Interviewer: What is the target?

Designer: An ESX-1 secretion-associated protein from Actinoplanes, or possibly one domain of it. The site in question is mostly helical, with many hydrophobic side chains and a few loop residues.

Interviewer: The target sequence is MSQPTPDEVRVATDALRTESGTWNNQSDTTKALSAKTATLEFGRLEAGLFQMMVGPYNDVIHAVTARANEGVTAMKEIADTLHQAADTYEQEDRAGAHRIKNVY

The starting design, a 76-residue minibinder, is DEEMLRALIRMAKENPEESFRAYTRARDLLEELEETLKELLSIIGGILSEEGRREIESAIKAARRLREIFEKALKA

Folding the sequences together gives this model.
């Protein structure tokens, strides 16, 4: 397999950074949805009206927010991994450019 | 379920204006919860364990079931 050109490395690096950004955006959206879900707990006034269901309902809200927060963390880790991969490719491209420049 | 619906209908007969506002708000909150949970599942469903995915799916079903109870109470 021949060595990639500088344009091929740049395109691959741009794709990794774009995908990392997408995962970060999806993580931020998930965090907002988790926060939104937490606000949907029945409060003290609703408890006065719907007493029998407040406990079970709030348990569901807590379980969902916990799963969402796990998702936020996992998506951030994916985003960080892709960002780090892009940085590594840029570092190798700069090293390759230096070697080519020095030969000439 | 049926017991909860009967209690809601009884409250609506005793306090029509307050119950209408409370039940409308509860229905709207549960509709928003159902939609929020569906969006959440679409984003993180592939990352969650099967157990975690089932928890969110169960929460969606519970929100839908409760919303339907308030809708029935509003129609009565």
């Amino acid at each position: 397999m021949s060595q990639p050109t500088p344009d091929e490395v740049r395109v691959a690096t741009d794709a990794l950074r774009t995908e990392s950004g997408t995962w970060n955006n999806q993580s931020d959206t998930t965090k907002a949805l988790s926060a939104k879900t937490a606000t949907l707990e029945f409060g003290r006034l609703e408890a006065g009206l719907f007493q029998m269901m407040v406990g079970p309902y709030n348990d569901v809200i807590h379980a969902v927010t916990a799963r969402a927060n796990e998702g936020v963390t996992a998506m951030k880790e994916i985003a960080d991994t892709l960002h780090q991969a892009a940085d590594t490719y840029e570092q190798e491209d700069r090293a390759g450019a230096h070697r080519i420049k020095n030969v000439y | 379920d049926e017991e909860m619906l009967r209690a809601l209908i009884r409250m609506a007969k005793e306090n029509p204006e307050e119950s209408f506002r409370a039940y409308t708000r509860a229905r709207d909150l549960l509709e928003e919860l159902e939609e929020t949970l569906k969006e959440l599942l679409s984003i993180i469903g592939g990352i969650l364990s099967e157990e975690g995915r089932r928890e969110i799916e169960s929460a969606i079903k519970a929100a839908r079931r409760l919303r339907e109870i308030f809708e029935k109470a509003l129609k009565a």

What are we going on?

Designer: Every structure and every verdict on binding is computed, not measured. The starting design has no reliably predicted position on the target.

Interviewer: Take Met4 to Ile in the binder's first helix, with Ala26 to Asp, Glu39 to Met and Ile44 to Val in its second. Does this mutant retain, exceed or fall short of the starting design's binding?

Designer: It is predicted to fall short. Neither design docks convincingly, so contacts cannot explain why.

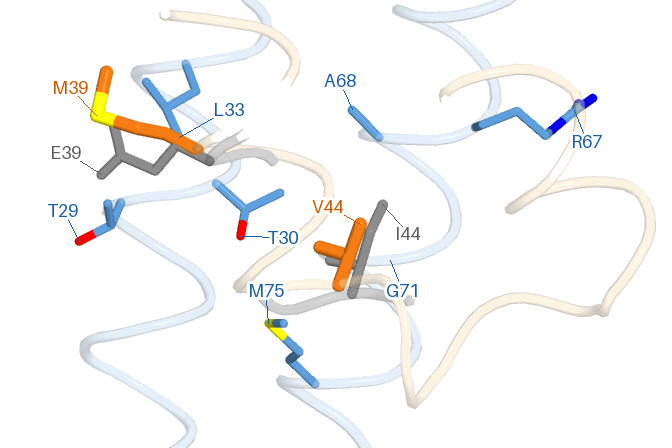
Ile44 to Val and Glu39 to Met near target Thr30, Leu33 and Met75, with old side chains gray, new ones orange and target residues blue. Throughout, dashed lines are the polar contacts of just the one model drawn; the text follows the consensus of the predictions, so the two can differ.

Interviewer: What happens to affinity with Glu39 to Gln and Leu40 to Ile?

Designer: Predicted affinity holds steady. Removing a charge and reshaping a hydrophobic side chain leaves the placement uncertain, and we keep the starting design.

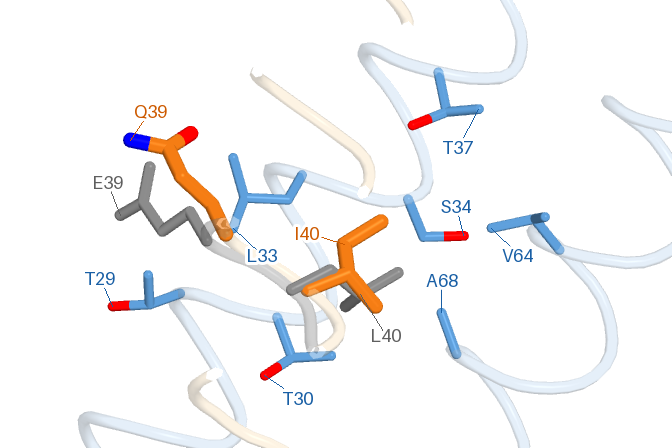
Leu40 to Ile and Glu39 to Gln near target Leu33, Val64 and Ala68.

Interviewer: Suppose we change Leu30 to Met, also in the second helix. Would the binder be poorer?

Designer: No, it is expected to be about as good. The more flexible side chain brings no settled interface, and is not kept.

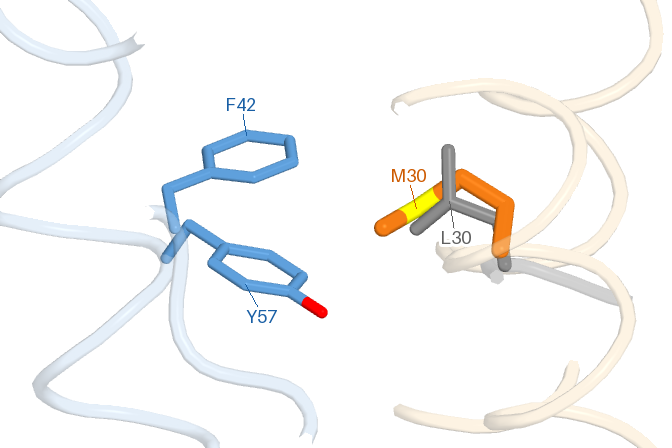
Leu30 to Met near target Phe42 and Tyr57.

Interviewer: By your best estimate, does neighboring Leu29 to Lys strengthen, weaken or preserve binding?

Designer: It greatly strengthens it, by this estimate, and gives the best design so far. The binder now has a defined position. Lys29 lies against target Leu40 and Phe42, hydrogen-bonds to the backbone of target Glu41 and forms a salt bridge with target Glu46. Lysine probably suits this loop because its carbon chain covers hydrophobic surface while its charged tip reaches polar partners.

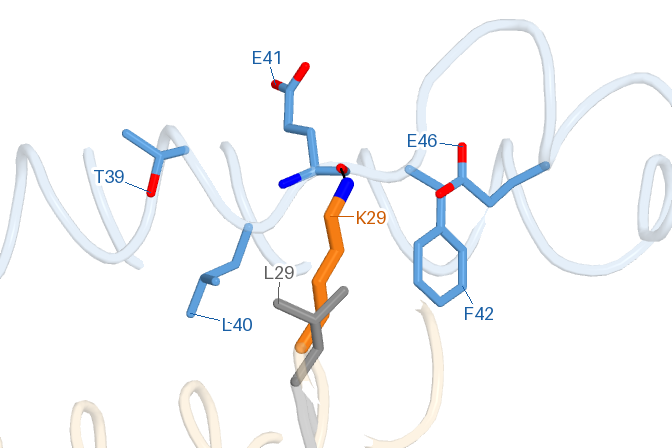
Leu29 to Lys near target Leu40, Glu41, Phe42 and Glu46.

Interviewer: Ile47, late in the second helix, rests on target Trp23 and Met75. Does Ile47 to Glu retain, exceed or fall short of the best design so far?

Designer: It falls short in the prediction. Glu47 still meets Trp23 but loses Met75, and binder Thr36 loses target Lys36. A carboxylate is probably unwelcome on this oily patch.

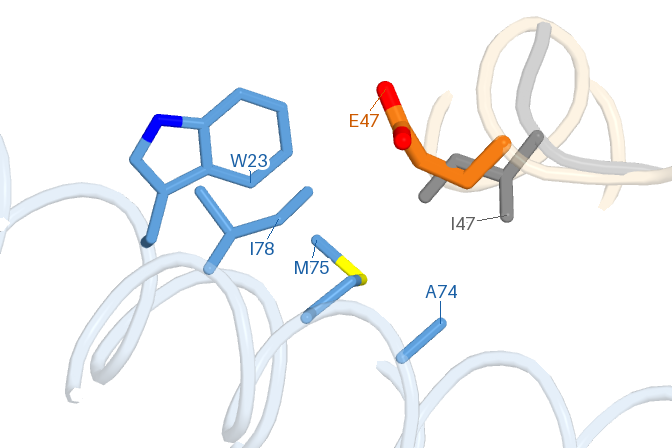
Ile47 to Glu near target Trp23 and Met75.

Interviewer: Leu33 contacts target Leu40, Tyr57 and Ile61, and Ile43 meets target Thr29. In the third helix, Glu55 pairs with target Arg67, and Phe70 touches target Phe50 and Met53. What happens to affinity with Leu33 to Phe, Ile43 to Glu, Glu55 to Gln and Phe70 to Trp?

Designer: Predicted affinity falls sharply, and the binder no longer docks reliably. Larger rings, a charge at a hydrophobic position or the removal of a salt bridge could each contribute.

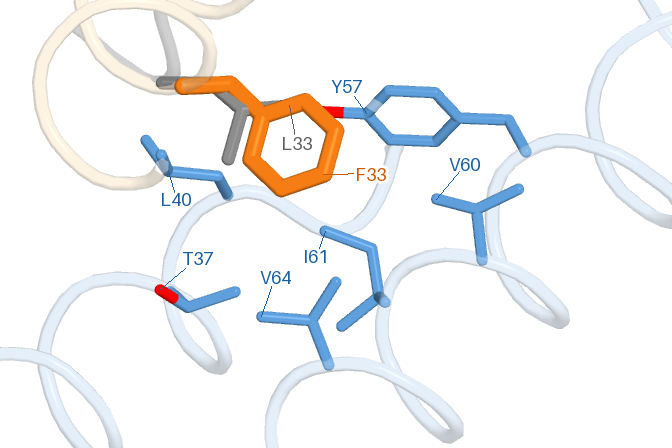
Leu33 to Phe near target Leu40, Tyr57 and Ile61.

Interviewer: Arg25 only grazes target Leu45 and Glu46. Suppose we change Arg25 to Phe. Would the binder be poorer?

Designer: Yes, poorer in the model. Phe25 sits against Glu46, and Lys29 loses its salt bridge to that residue. Other contacts come and go, but the ring plausibly disrupts a useful charge pair.

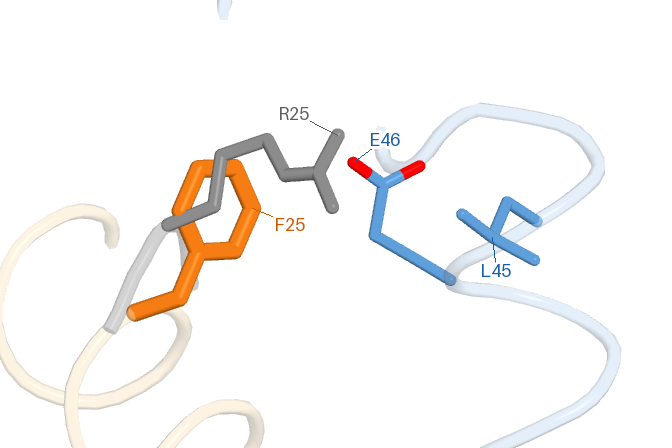
Arg25 to Phe near target Leu45 and Glu46.

Interviewer: In the first helix, Ala7 has no lasting contact and Met11 touches target Leu49. Do you estimate that Ala7 to Glu with Met11 to Pro strengthens, weakens or preserves binding?

Designer: The estimate is stronger binding, so both carry forward. Glu7 reaches target Phe50 and Met52 and hydrogen-bonds to the backbone of target Gln51 and Met52. Pro11 keeps Leu49, while binder Ala26 loses Phe50. The backbone bonds are a likely benefit, though the two substitutions cannot be separated.

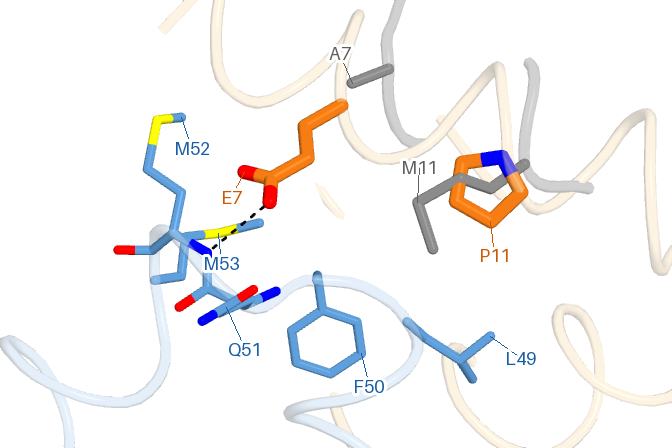
Ala7 to Glu and Met11 to Pro near target Leu49, Phe50, Gln51 and Met52.

Interviewer: Lys29 still engages target Leu40, Glu41, Phe42 and Glu46. Does reverting Lys29 to Leu retain, exceed or fall short of the best design so far?

Designer: Its computed binding falls short. Leucine keeps Leu40 and Phe42 but forms neither the hydrogen bond nor the salt bridge, suggesting that lysine's advantage lies in its tip.

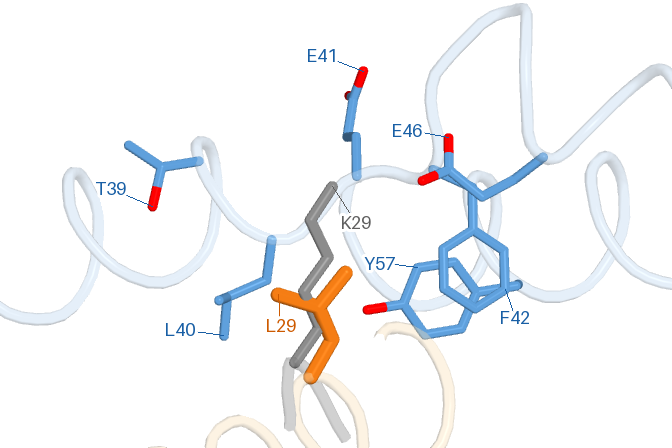
Lys29 to Leu near target Leu40, Glu41, Phe42 and Glu46.

Interviewer: Ala26 touches target Phe42, and Glu39 touches target Leu33. In the third helix, Ala62 has no regular partner and Leu66 brushes target Met53 and Tyr57. What happens to affinity with Ala26 to Ser, Glu39 to Gln, Ala62 to Val and Leu66 to Tyr?

Designer: Predicted affinity rises, and all four join the best design so far. Tyr66 settles against Met53 and Tyr57, while the other three show unchanged contacts. Binder Phe70 gains target Phe42, and Glu55 lies closer against target Arg67. The tyrosine ring may fill space that leucine leaves open, but the credit belongs to the set.

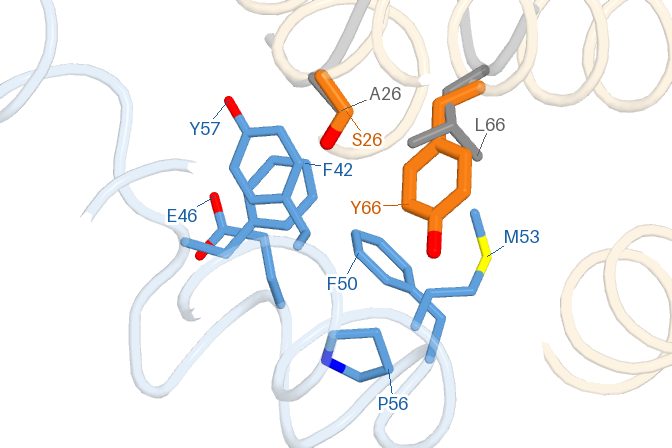
Leu66 to Tyr and Ala26 to Ser near target Phe42, Met53 and Tyr57.

Interviewer: Glu32 touches target Leu40 and forms a salt bridge with target Lys36. Leu33 meets target Leu40, Tyr57 and Ile61, Ile43 meets target Thr29 and Met75, and Ile47 meets target Trp23, Gly71 and Met75. Suppose we introduce Glu32 to Leu, Leu33 to Met, Ile43 to Thr and Ile47 to Val. A poorer binder?

Designer: Yes, a much poorer one is predicted. Leu32 loses the salt bridge, Thr43 only skims the surface, and Val47 keeps just Trp23. Met33 adds target Thr37, but the lost charge pair and smaller side chains probably outweigh any gain.

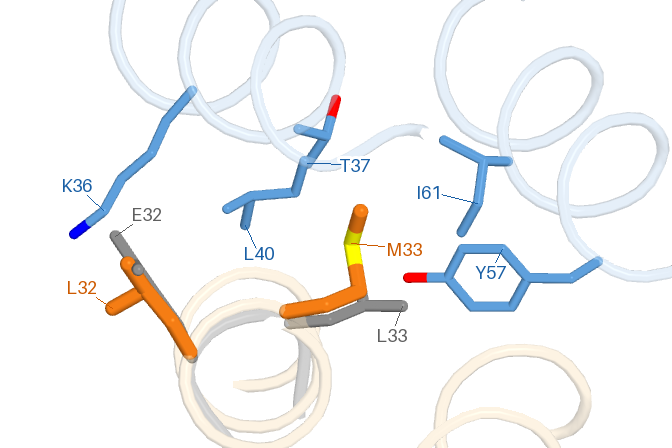
Leu33 to Met and Glu32 to Leu near target Lys36, Thr37, Leu40 and Tyr57.

Interviewer: Lys29 and Glu32 hold their salt bridges, Gln39 touches target Leu33, and Ile56 grazes target Arg67. What is your estimate for Lys29 to Ala, Glu32 to Gln, Gln39 to Glu and Ile56 to Glu: stronger, weaker or preserved binding?

Designer: Far weaker, by this estimate. Ala29 scarcely reaches target Leu40, and Gln32 loses target Lys36. Glu39 keeps its contact, and Glu56 forms no bridge to Arg67. Losing both neighboring salt bridges is a likely cause.

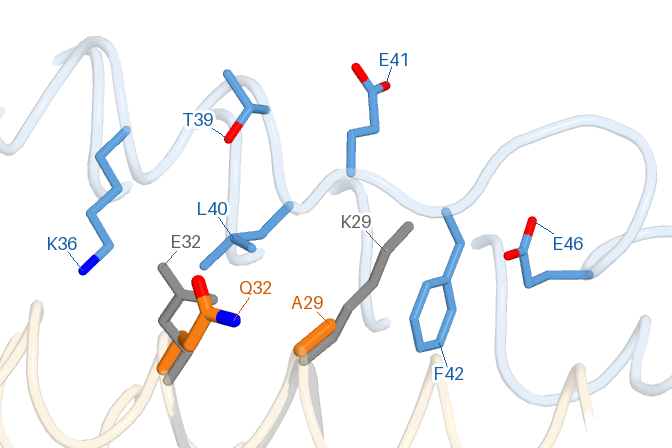
Lys29 to Ala and Glu32 to Gln near target Lys36, Leu40 and Glu46.

Interviewer: Leu30 leans on target Tyr57. Does Leu30 to Ala retain, exceed or fall short of the best design so far?

Designer: It is predicted to exceed it, and is kept. Ala30 hardly touches Tyr57, yet binder Leu33 gains target Thr37, Val62 gains target Val60, and Tyr66 gains target Phe42. A smaller side chain may let its neighbors seat more closely.

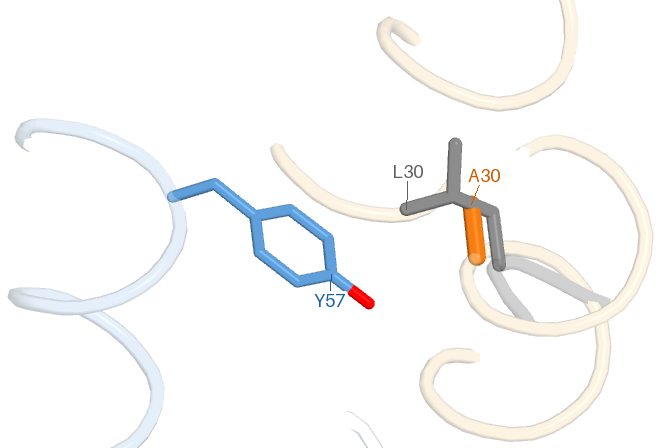
Leu30 to Ala beside target Tyr57.

Interviewer: Ser19 brushes target Leu49, and Ser26 sits against target Phe42. What happens to affinity with Ser19 to Asn and Ser26 to Met?

Designer: Modelled affinity falls. Asn19 has no steady partner. Met26 adds target Leu45, but binder Glu7 loses both backbone hydrogen bonds and its Met52 contact. Extra bulk may nudge the first helix away, though either substitution could be responsible.

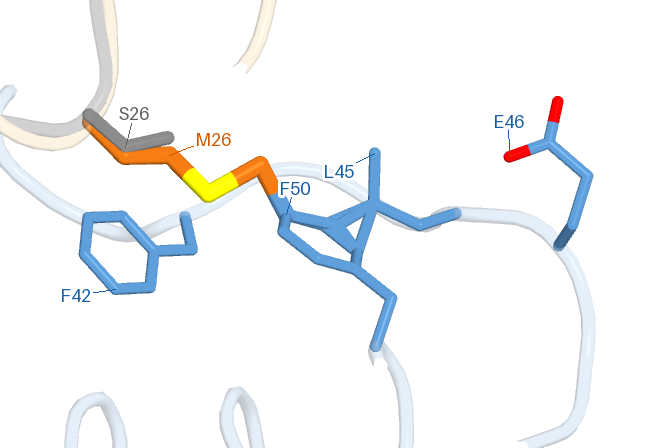
Ser26 to Met near target Phe42 and Leu45.

Interviewer: Leu33 nestles among target Thr37, Leu40, Tyr57 and Ile61, while Ala63 has no stable contact. Suppose we combine Leu33 to Phe with Ala63 to Gly. Would the binder be poorer?

Designer: Yes, far poorer in the prediction. Phe33 trades target Leu40 for Val60, and Gly63 stays clear of the target. The ring may fit badly, or glycine may destabilize the third helix.

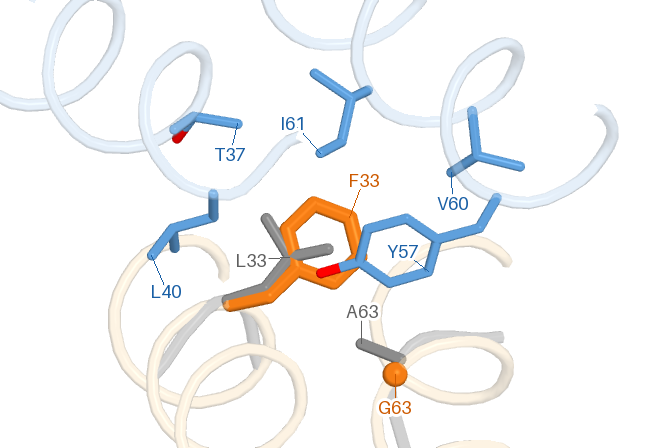
Leu33 to Phe and Ala63 to Gly, with target Leu40, Tyr57, Val60 and Ile61.

Interviewer: Thr36 touches target Leu33 and Thr37, and Ile47 covers target Trp23, Gly71 and Met75. Would you estimate that Thr36 to Ile with Ile47 to Leu strengthens, weakens or preserves binding?

Designer: It preserves it, by this estimate, and neither is kept. Ile36 exchanges Thr37 for target Lys36, and Leu47 keeps only Met75, while binder Ile44 picks up Gly71. Gains and losses may roughly cancel.

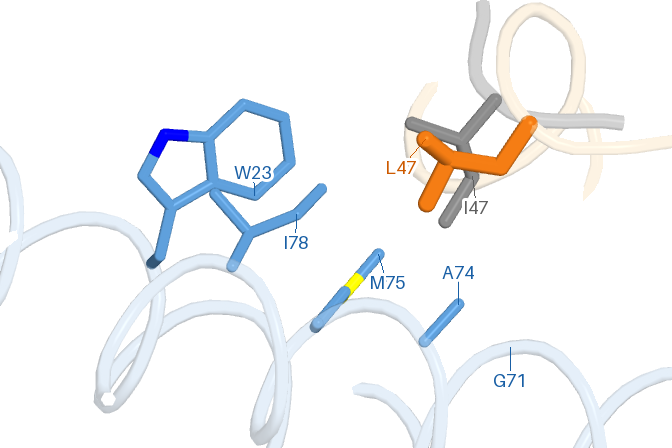
Ile47 to Leu near target Trp23, Gly71 and Met75.

Interviewer: Which design is best overall?

Designer: The one carrying Glu7, Pro11, Ser26, Lys29, Ala30, Gln39, Val62 and Tyr66. It docks with confidence and is predicted to bind far better than the start.

Its sequence is DEEMLRELIRPAKENPEESFRAYTRSRDKAEELEETLKQLLSIIGGILSEEGRREIESAIKVARRYREIFEKALKA

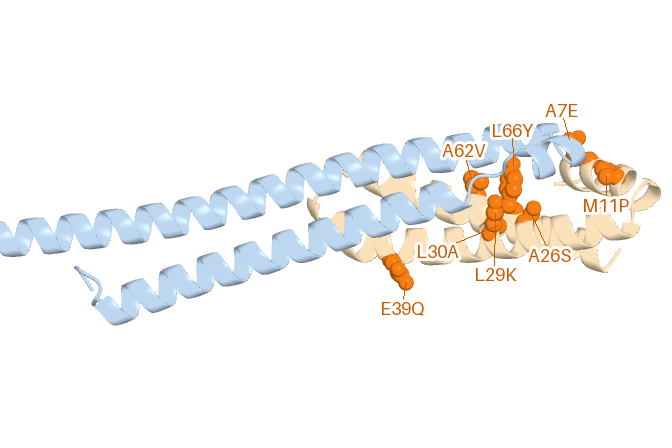
The final complex, with the target pale blue, the binder pale orange and side chains that differ from the start as orange spheres.

Interviewer: What does this target want from a binder?

Designer: The predictions favor a hydrophobic face with well-placed charges. The clearest preference is Lys29, reaching target Glu46 and the Glu41 backbone. With less direct evidence, they favor Glu7 at the backbone of target Gln51 and Met52, and Glu32 and Glu55 opposite target Lys36 and Arg67.

Aliphatic side chains suit binder position 33, beside target Tyr57 and Ile61, and positions 43, 44 and 47, around target Thr29, Trp23 and Met75. Aromatic Tyr66 and Phe70 cover target Phe42 and Met53. Small residues are favored at position 30 and perhaps 26.

They disfavor removing the salt bridges, a negative charge at 47 and phenylalanine at 25. Phenylalanine at 33 is also suspect, though it only appears alongside other substitutions.